The target is cytidine deaminase.

Target sequence: MDRVVEEHVRDASVEPTSPRGDGSAGAPDAREQIQRLIAAARAAREHAYAPYSGYRVGAAALASDGALFTGSNVENASYGLTLCAERVAVAKAVAAGHRPLEAVAIVAEGKAAPCGACRQFLAEFGENLRVYAVGVEDESPVRCWKLSDLLPHSFRLE

Starting binder: SEIYAKFGPEGYKVFQQVRMAMNLRILFGAVPNPESVFEVMLKHFPHIDPKDLKKKFDEFYDILAEELKDQIDAQ

The two are predicted to dock like this:
Amino acid sequence: MDRVVEEHVRDASVEPTSPRGDGSAGAPDAREQIQRLIAAARAAREHAYAPYSGYRVGAAALASDGALFTGSNVENASYGLTLCAERVAVAKAVAAGHRPLEAVAIVAEGKAAPCGACRQFLAEFGENLRVYAVGVEDESPVRCWKLSDLLPHSFRLE
Amino acid sequence: SEIYAKFGPEGYKVFQQVRMAMNLRILFGAVPNPESVFEVMLKHFPHIDPKDLKKKFDEFYDILAEELKDQIDAQ
């Protein structure tokens, strides 16, 4: 069964009547790219190191050039050293020279939005970053937010 | 120490492991699910009879869910 992909609403002038712009016939299907991002996050989840909680999370980060970087959570017996999956994915992308990032997908059982610390971490790398959260089951709905809507007053140095 | 006094050193180890599992799930933005957390406890304590482990787990989970109520409700 196909997943529900994020519904996209253009600005306030948009009605459902508009086709895609003029004639970007060769442009990649954004839905296919989001599906590939989610699939990468789902595959990455299989590598999670979660012996203490059993809660396995996979993530994937999408750079503007289409490059994907994956991560999974890495638990530590010292709670504060634990790495969230989305932090691993984003850190790999940044370390490879890919900024800004366009999207992150997170796959986990009953996944909600990223926690507050991860939202602040992600905000460093893109105000327009989109976050997709998807459950592990095939029929799980895809939820999408703009990161700025999840953390509207992020900490920034002036 | 109340857990240690009532359930002994092994019971206290189970309690600590339940707390760790719940705290990590909360860290990742999840609401703890008792069934999934218990499955982890079975793996960590394979020498405890599962029925005895479940009785301890249910009591510990209820205690910890109350302690962590604000963090869980914020999810």
């Amino acid at each position: 069964m196909d997943r529900v992909v994020e519904e996209h609403v253009r600005d306030a002038s948009v009605e459902p009547t508009s086709p895609r712009g003029d004639g970007s016939a060769g442009a990649p299907d954004a839905r296919e790219q989001i599906q590939r991002l989610i699939a990468a996050a789902r595959a990455a989840r299989e590598h999670a190191y979660a012996p203490y909680s059993g809660y396995r999370v996979g993530a994937a980060a999408l750079a503007s050039d289409g490059a994907l970087f994956t991560g999974s959570n890495v638990e530590n017996a010292s709670y504060g050293l634990t790495l969230c999956a989305e932090r691993v994915a984003v850190a790999k992308a940044v370390a490879a020279g890919h900024r800004p990032l366009e999207a992150v997908a997170i796959v986990a059982e009953g996944k909600a939005a990223p926690c507050g610390a991860c939202r602040q971490f992600l905000a460093e790398f893109g105000e327009n970053l989109r976050v997709y959260a998807v459950g592990v089951e095939d029929e799980s709905p895809v939820r999408c937010w703009k990161l700025s809507d999840l953390l509207p007053h992020s900490f920034r140095l002036e | 120490s109340e857990i240690y006094a009532k359930f002994g050193p092994e019971g206290y180890k189970v309690f600590q492991q339940v707390r760790m599992a719940m705290n990590l799930r909360i860290l990742f933005g999840a609401v703890p699910n008792p069934e999934s957390v218990f499955e982890v406890m079975l793996k960590h304590f394979p020498h405890i009879d599962p029925k005895d482990l479940k009785k301890k787990f249910d009591e510990f989970y209820d205690i910890l869910a109350e302690e962590l109520k604000d963090q869980i409700d914020a999810q």

All structures here are predicted, and every binding outcome is computed from them rather than measured.

## Trial 1: Position 21

Predicted binding after Ala21→His is far worse than that of the starting binder, which remains the working design. Ala21 rests against target Ser53, whereas the histidine variant has no reliable binding pose. The site probably leaves too little room for a ring.

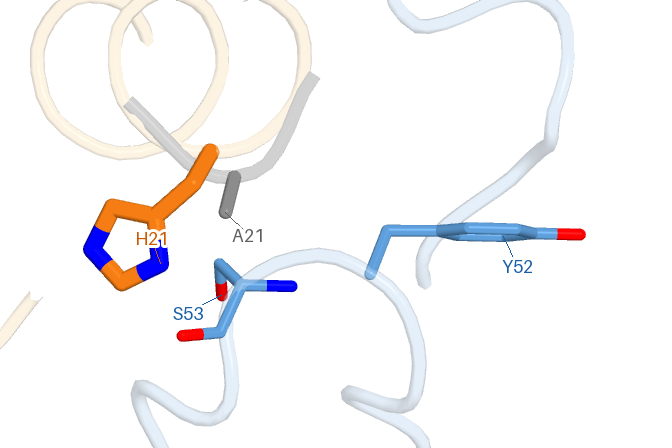
Ala21→His, with the old side chain in gray, the new one in orange, and target Tyr52 and Ser53 in blue. Each close-up shows one of several predicted models, with close polar atoms joined by dashes; the text counts only contacts that most of the models share.

## Trial 2: Position 24

The Leu24→Val replacement sharply reduces predicted binding. Leu24 contacts target Tyr52, Ser53, Glu75, Tyr79 and Thr82, and with valine the binder cannot be placed confidently. Valine is also hydrophobic, but is probably too short to span these residues.

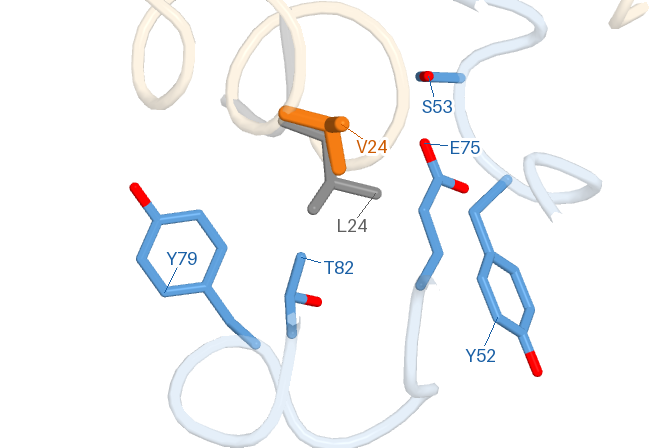
Leu24→Val, overlaid on the earlier pose, among target Tyr52, Ser53, Glu75, Tyr79 and Thr82.

## Trial 3: Position 28

Phe28→Met is computed to be neutral for binding and is not adopted. The phenylalanine ring meets target Tyr55, Asn73, Glu75, Thr82 and Cys84, while methionine retains only Tyr55 and Asn73. A long, flexible, nonpolar chain can apparently stand in for the ring.

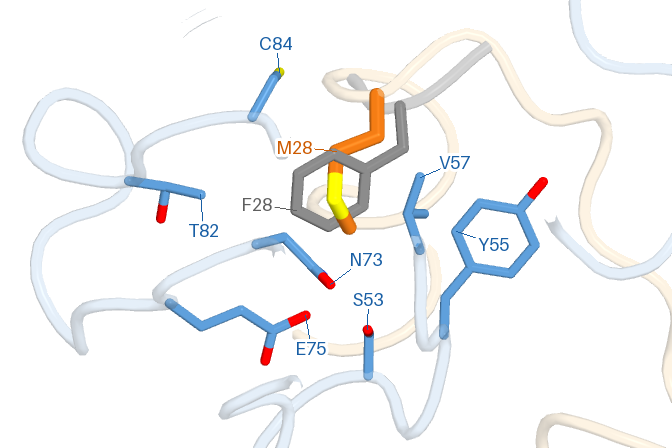
Phe28→Met near target Tyr55, Asn73, Glu75, Thr82 and Cys84.

## Trial 4: Position 30

After Ala30→Tyr, modelled binding is worse than that of the working design. Ala30 lies in a binder loop against target Tyr55, and the variant's pose is uncertain. A bulky ring may be hard to accommodate where a methyl group fits.

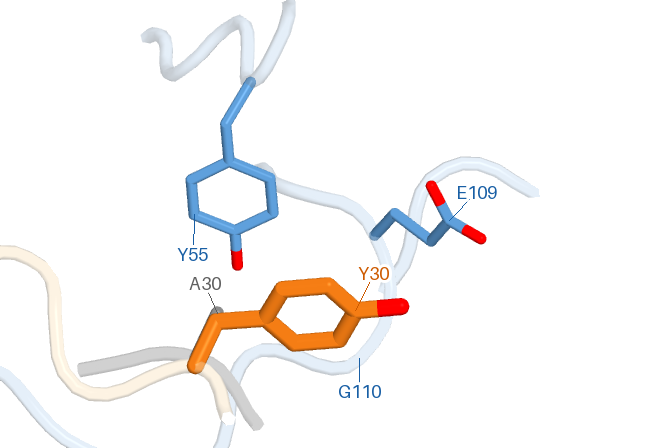
Ala30→Tyr near target Tyr55, Glu109 and Gly110.

## Trial 5: Position 24

Leu24→Arg greatly reduces expected binding. Leucine's packing around target Tyr52 and Tyr79 gives way to a poorly defined complex. Taken with the valine result, this suggests that the site needs both the right size and nonpolar character.

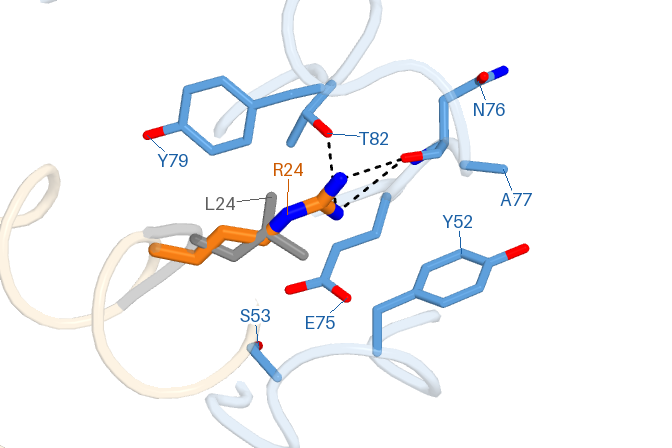
Leu24→Arg among target Tyr52, Ser53, Glu75, Tyr79 and Thr82.

## Trial 6: Position 28

Phe28→Val is predicted to destabilize binding strongly. Phenylalanine bridges target Tyr55 and Cys84, but no dependable pose emerges with valine. This short, branched residue probably lacks the reach that phenylalanine and methionine share.

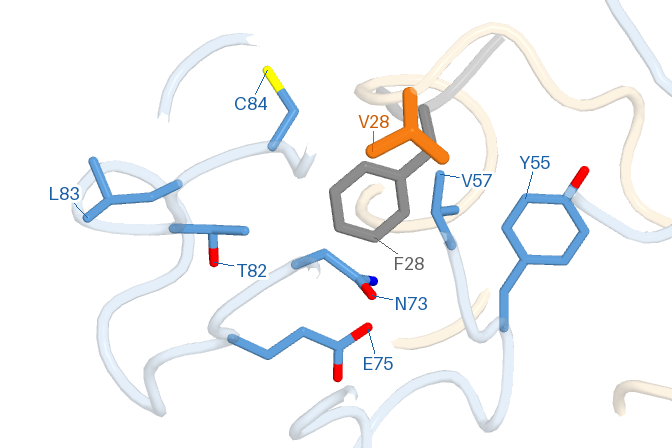
Phe28→Val near target Tyr55, Val57, Asn73, Thr82 and Cys84.

## Trial 7: Position 27

Predicted binding after Leu27→Asp is on par with that of the working design, so leucine stays. Leu27 lies against target Tyr79 and Thr82. Aspartate loses Thr82 but keeps Tyr79 and forms a hydrogen bond to it, so the gain and loss may cancel.

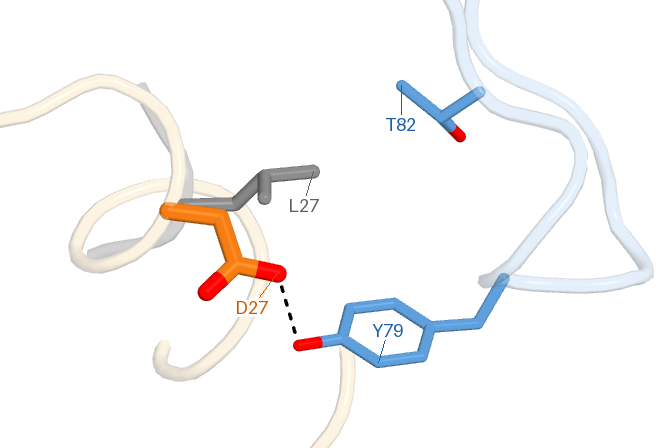
Leu27→Asp beside target Tyr79 and Thr82.

## Trial 8: Position 27

Leu27→Gln does essentially nothing to modelled binding and is set aside. Glutamine only grazes target Tyr79, Thr82 and Cys115, which suggests that leucine's closer packing on the first two contributes little.

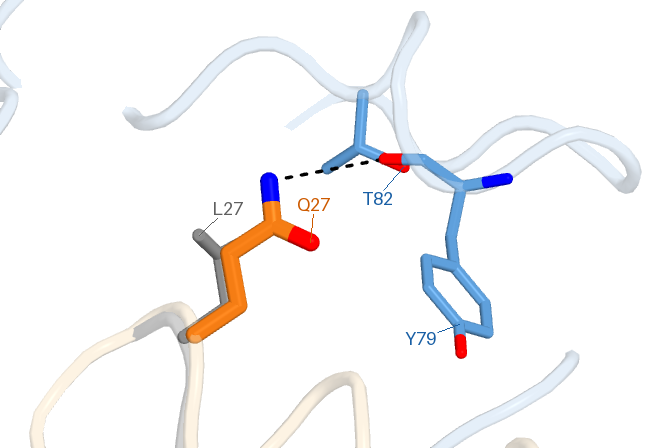
Leu27→Gln beside target Tyr79 and Thr82.

## Trial 9: Position 25

For Arg25→Glu, the computed effect on binding is destabilizing. Arg25 donates a hydrogen bond to the backbone of target Ser53 and lies along target Tyr55. The variant cannot be positioned reliably, plausibly because glutamate is shorter and cannot donate that bond.

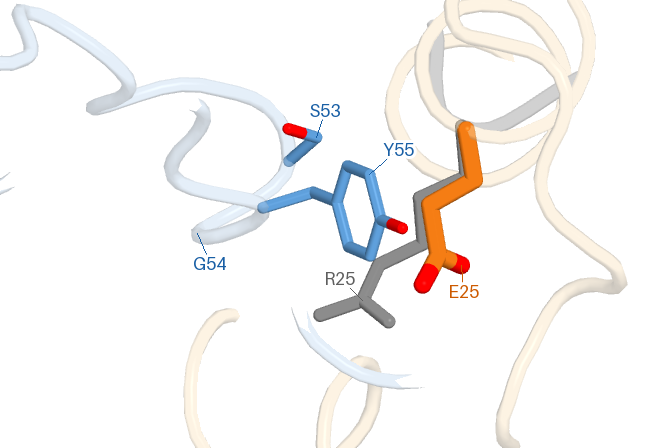
Arg25→Glu beside target Ser53, Gly54 and Tyr55.

## Trial 10: Position 27

Predicted binding after Leu27→Lys is better than that of the working design, and the replacement is carried forward. Lysine keeps the contacts with target Tyr79 and Thr82 and extends to Cys84, which leucine, aspartate and glutamine do not reach. This may explain the gain, which comes despite the nearby positive charge of target Arg87 and the loss of a hydrogen bond from binder Gln17 to the backbone of target Tyr52.

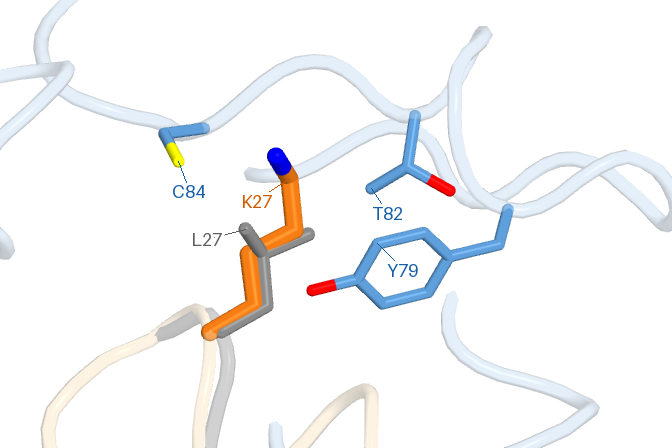
Leu27→Lys beside target Tyr79, Thr82 and Cys84.

## Trial 11: Position 44

His44→Leu improves predicted binding and joins Lys27 in the working design. His44, in the binder's third helix, hydrogen-bonds to the backbone of target Pro51 and contacts Tyr52. Leucine merely brushes Pro51, but binder Val40 now settles against target Tyr52. The benefit may therefore come from neighboring packing.

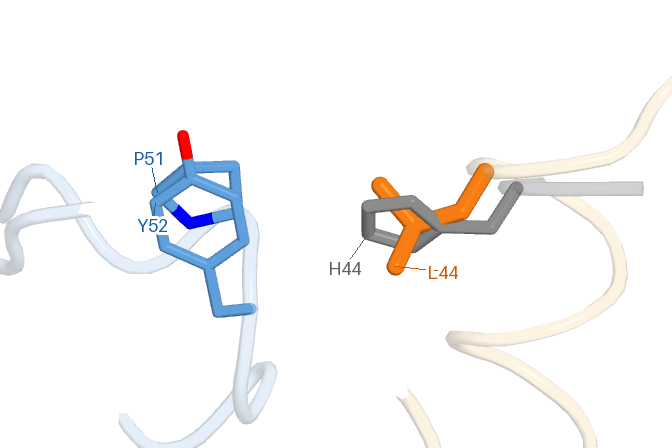
His44→Leu beside target Pro51 and Tyr52.

## Trial 12: Position 23

Asn23→Lys is computed to stabilize binding, so the working design now carries Lys23, Lys27 and Leu44. Both asparagine and lysine lie against target Tyr79, and the contacts do not explain the gain.

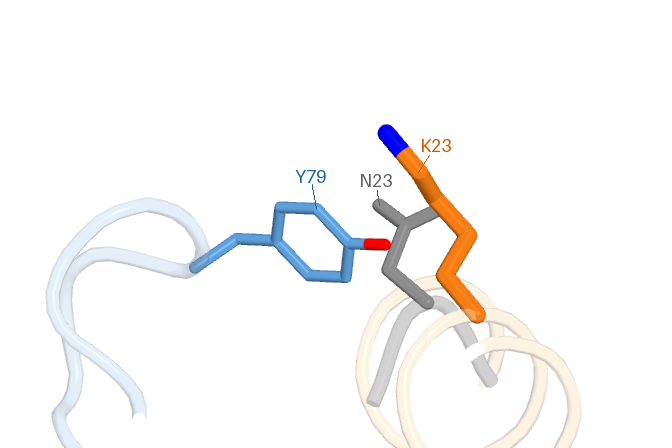
Asn23→Lys beside target Tyr79.

## Trial 13: Position 28

After Phe28→Lys, expected binding is far worse than that of the working design. Phe28 by now touches target Val57 as well as its original partners, whereas the lysine variant has no convincing pose. Lysine resembles methionine in reach, so the cost of burying a charge is a likely cause.

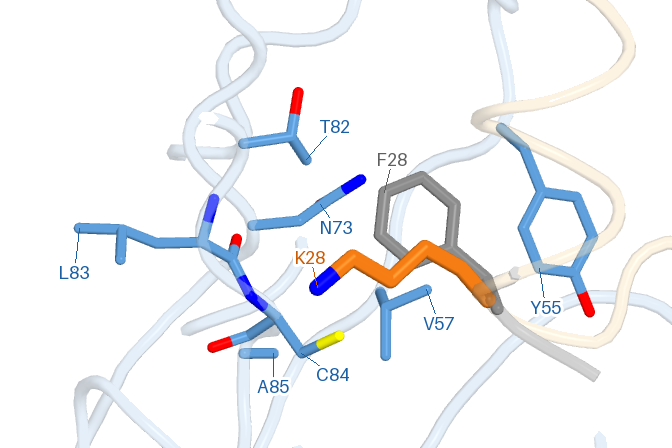
Phe28→Lys, overlaid on the earlier pose, near target Tyr55, Val57, Asn73, Thr82 and Cys84.

## Trial 14: Position 20

Met20→Ile greatly reduces predicted binding. In the working design, Met20 rests on target Tyr79. Isoleucine loses that contact and only skims target Tyr52 and Ala77, perhaps because it is shorter and branches close to the backbone.

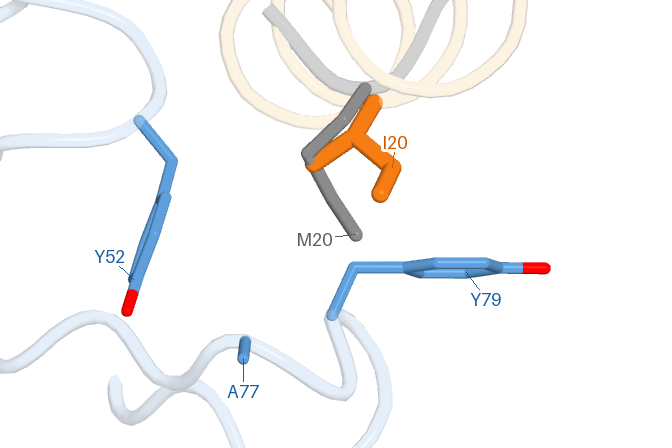
Met20→Ile near target Tyr52, Ala77 and Tyr79.

## Trial 15: Position 73

The binder replacement Asp73→Glu is modelled as neutral for binding and is not kept. Neither residue makes a persistent contact with the target from this site in the fourth helix, which is consistent with the lack of effect.

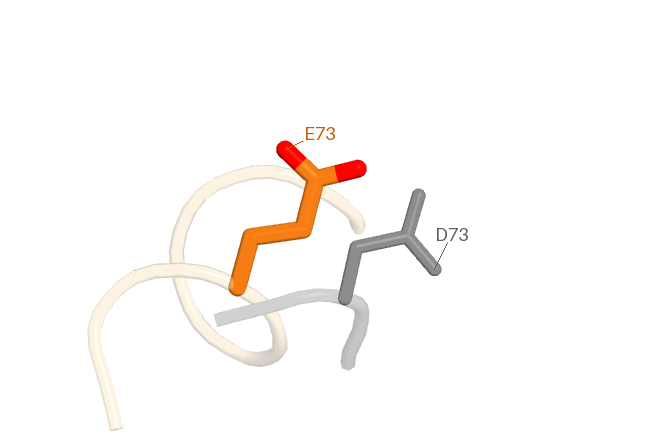
Asp73→Glu, with no target residue close enough to be drawn.

## Trial 16: Position 44

Predicted binding after Leu44→Val is worse than that of the working design. Both residues touch target Pro51 only lightly. With valine, however, binder Val40 loses its contact with target Tyr52, while binder Gln17 regains its hydrogen bond to the Tyr52 backbone. As in trial 11, the packing appears to matter more than a hydrogen bond.

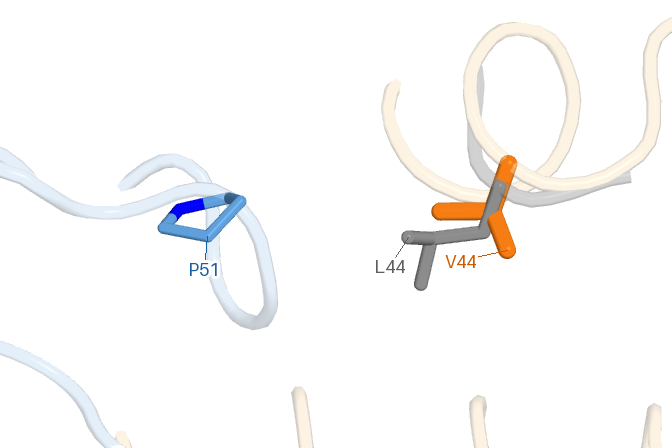
Leu44→Val beside target Pro51.

## Trial 17: Position 28

Phe28→Leu sharply reduces computed binding. Leucine keeps target Tyr55, Asn73 and Cys84 and gains a backbone hydrogen bond with target Lys111, but loses Val57, Glu75 and Thr82. Binder Lys27 also loses target Cys84. Since methionine is tolerated with sparse contacts, albeit in the starting binder, leucine's branched shape or its effect on Lys27 may matter more than its own lost contacts.

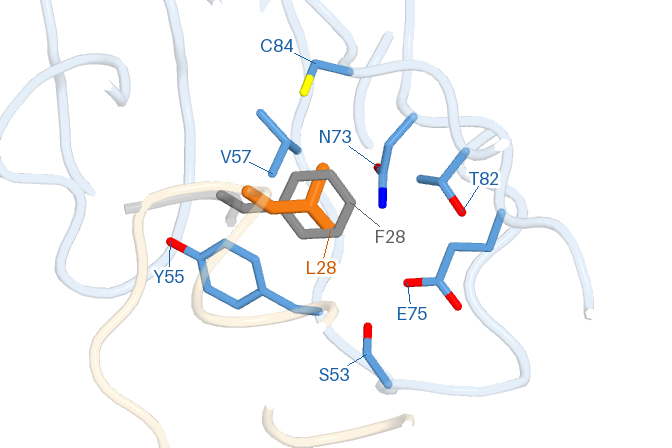
Phe28→Leu near target Tyr55, Val57, Asn73, Glu75, Thr82 and Cys84.

## What the target favors

The best design carries Asn23→Lys/Leu27→Lys/His44→Leu. Its predicted binding is far better than that of the starting binder, and its interface is modelled with confidence.

Final binder: SEIYAKFGPEGYKVFQQVRMAMKLRIKFGAVPNPESVFEVMLKLFPHIDPKDLKKKFDEFYDILAEELKDQIDAQ

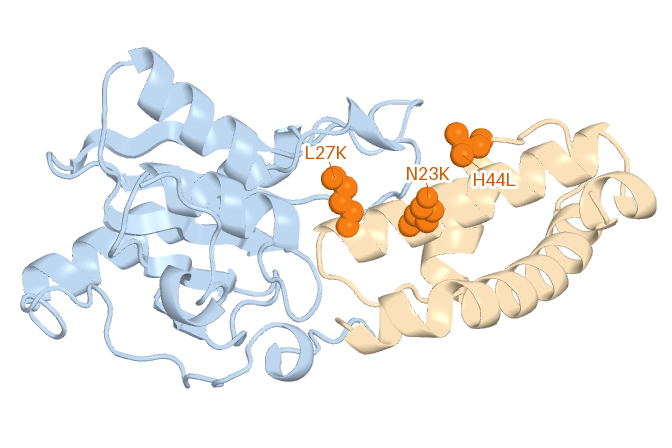
The final complex, with the target in pale blue, the binder in pale orange, and the side chains changed from the start as orange spheres.

The predictions favor an interface carried by the binder's second helix, with a nonpolar core of Met20, Leu24 and Phe28. Met20 rests on target Tyr79, Leu24 spans target Tyr52 and Tyr79, and Phe28 bridges target Tyr55 and Cys84. Hydrophobicity alone appears insufficient, since isoleucine at 20, valine at 24, and valine or leucine at 28 all fare much worse. Methionine is the only tolerated substitute among those tried at 28. Arginine at 24 and lysine at 28 are also strongly disfavored.

Around this core, the predictions favor Arg25 for its hydrogen bond to the target backbone, and the long side chain of lysine at binder positions 23 and 27, beside target Tyr79. They prefer leucine to histidine or valine at 44, where it accompanies packing of binder Val40 against target Tyr52. They also favor keeping the small alanines at 21 and 30, and avoiding bulky rings at those sites or glutamate at 25.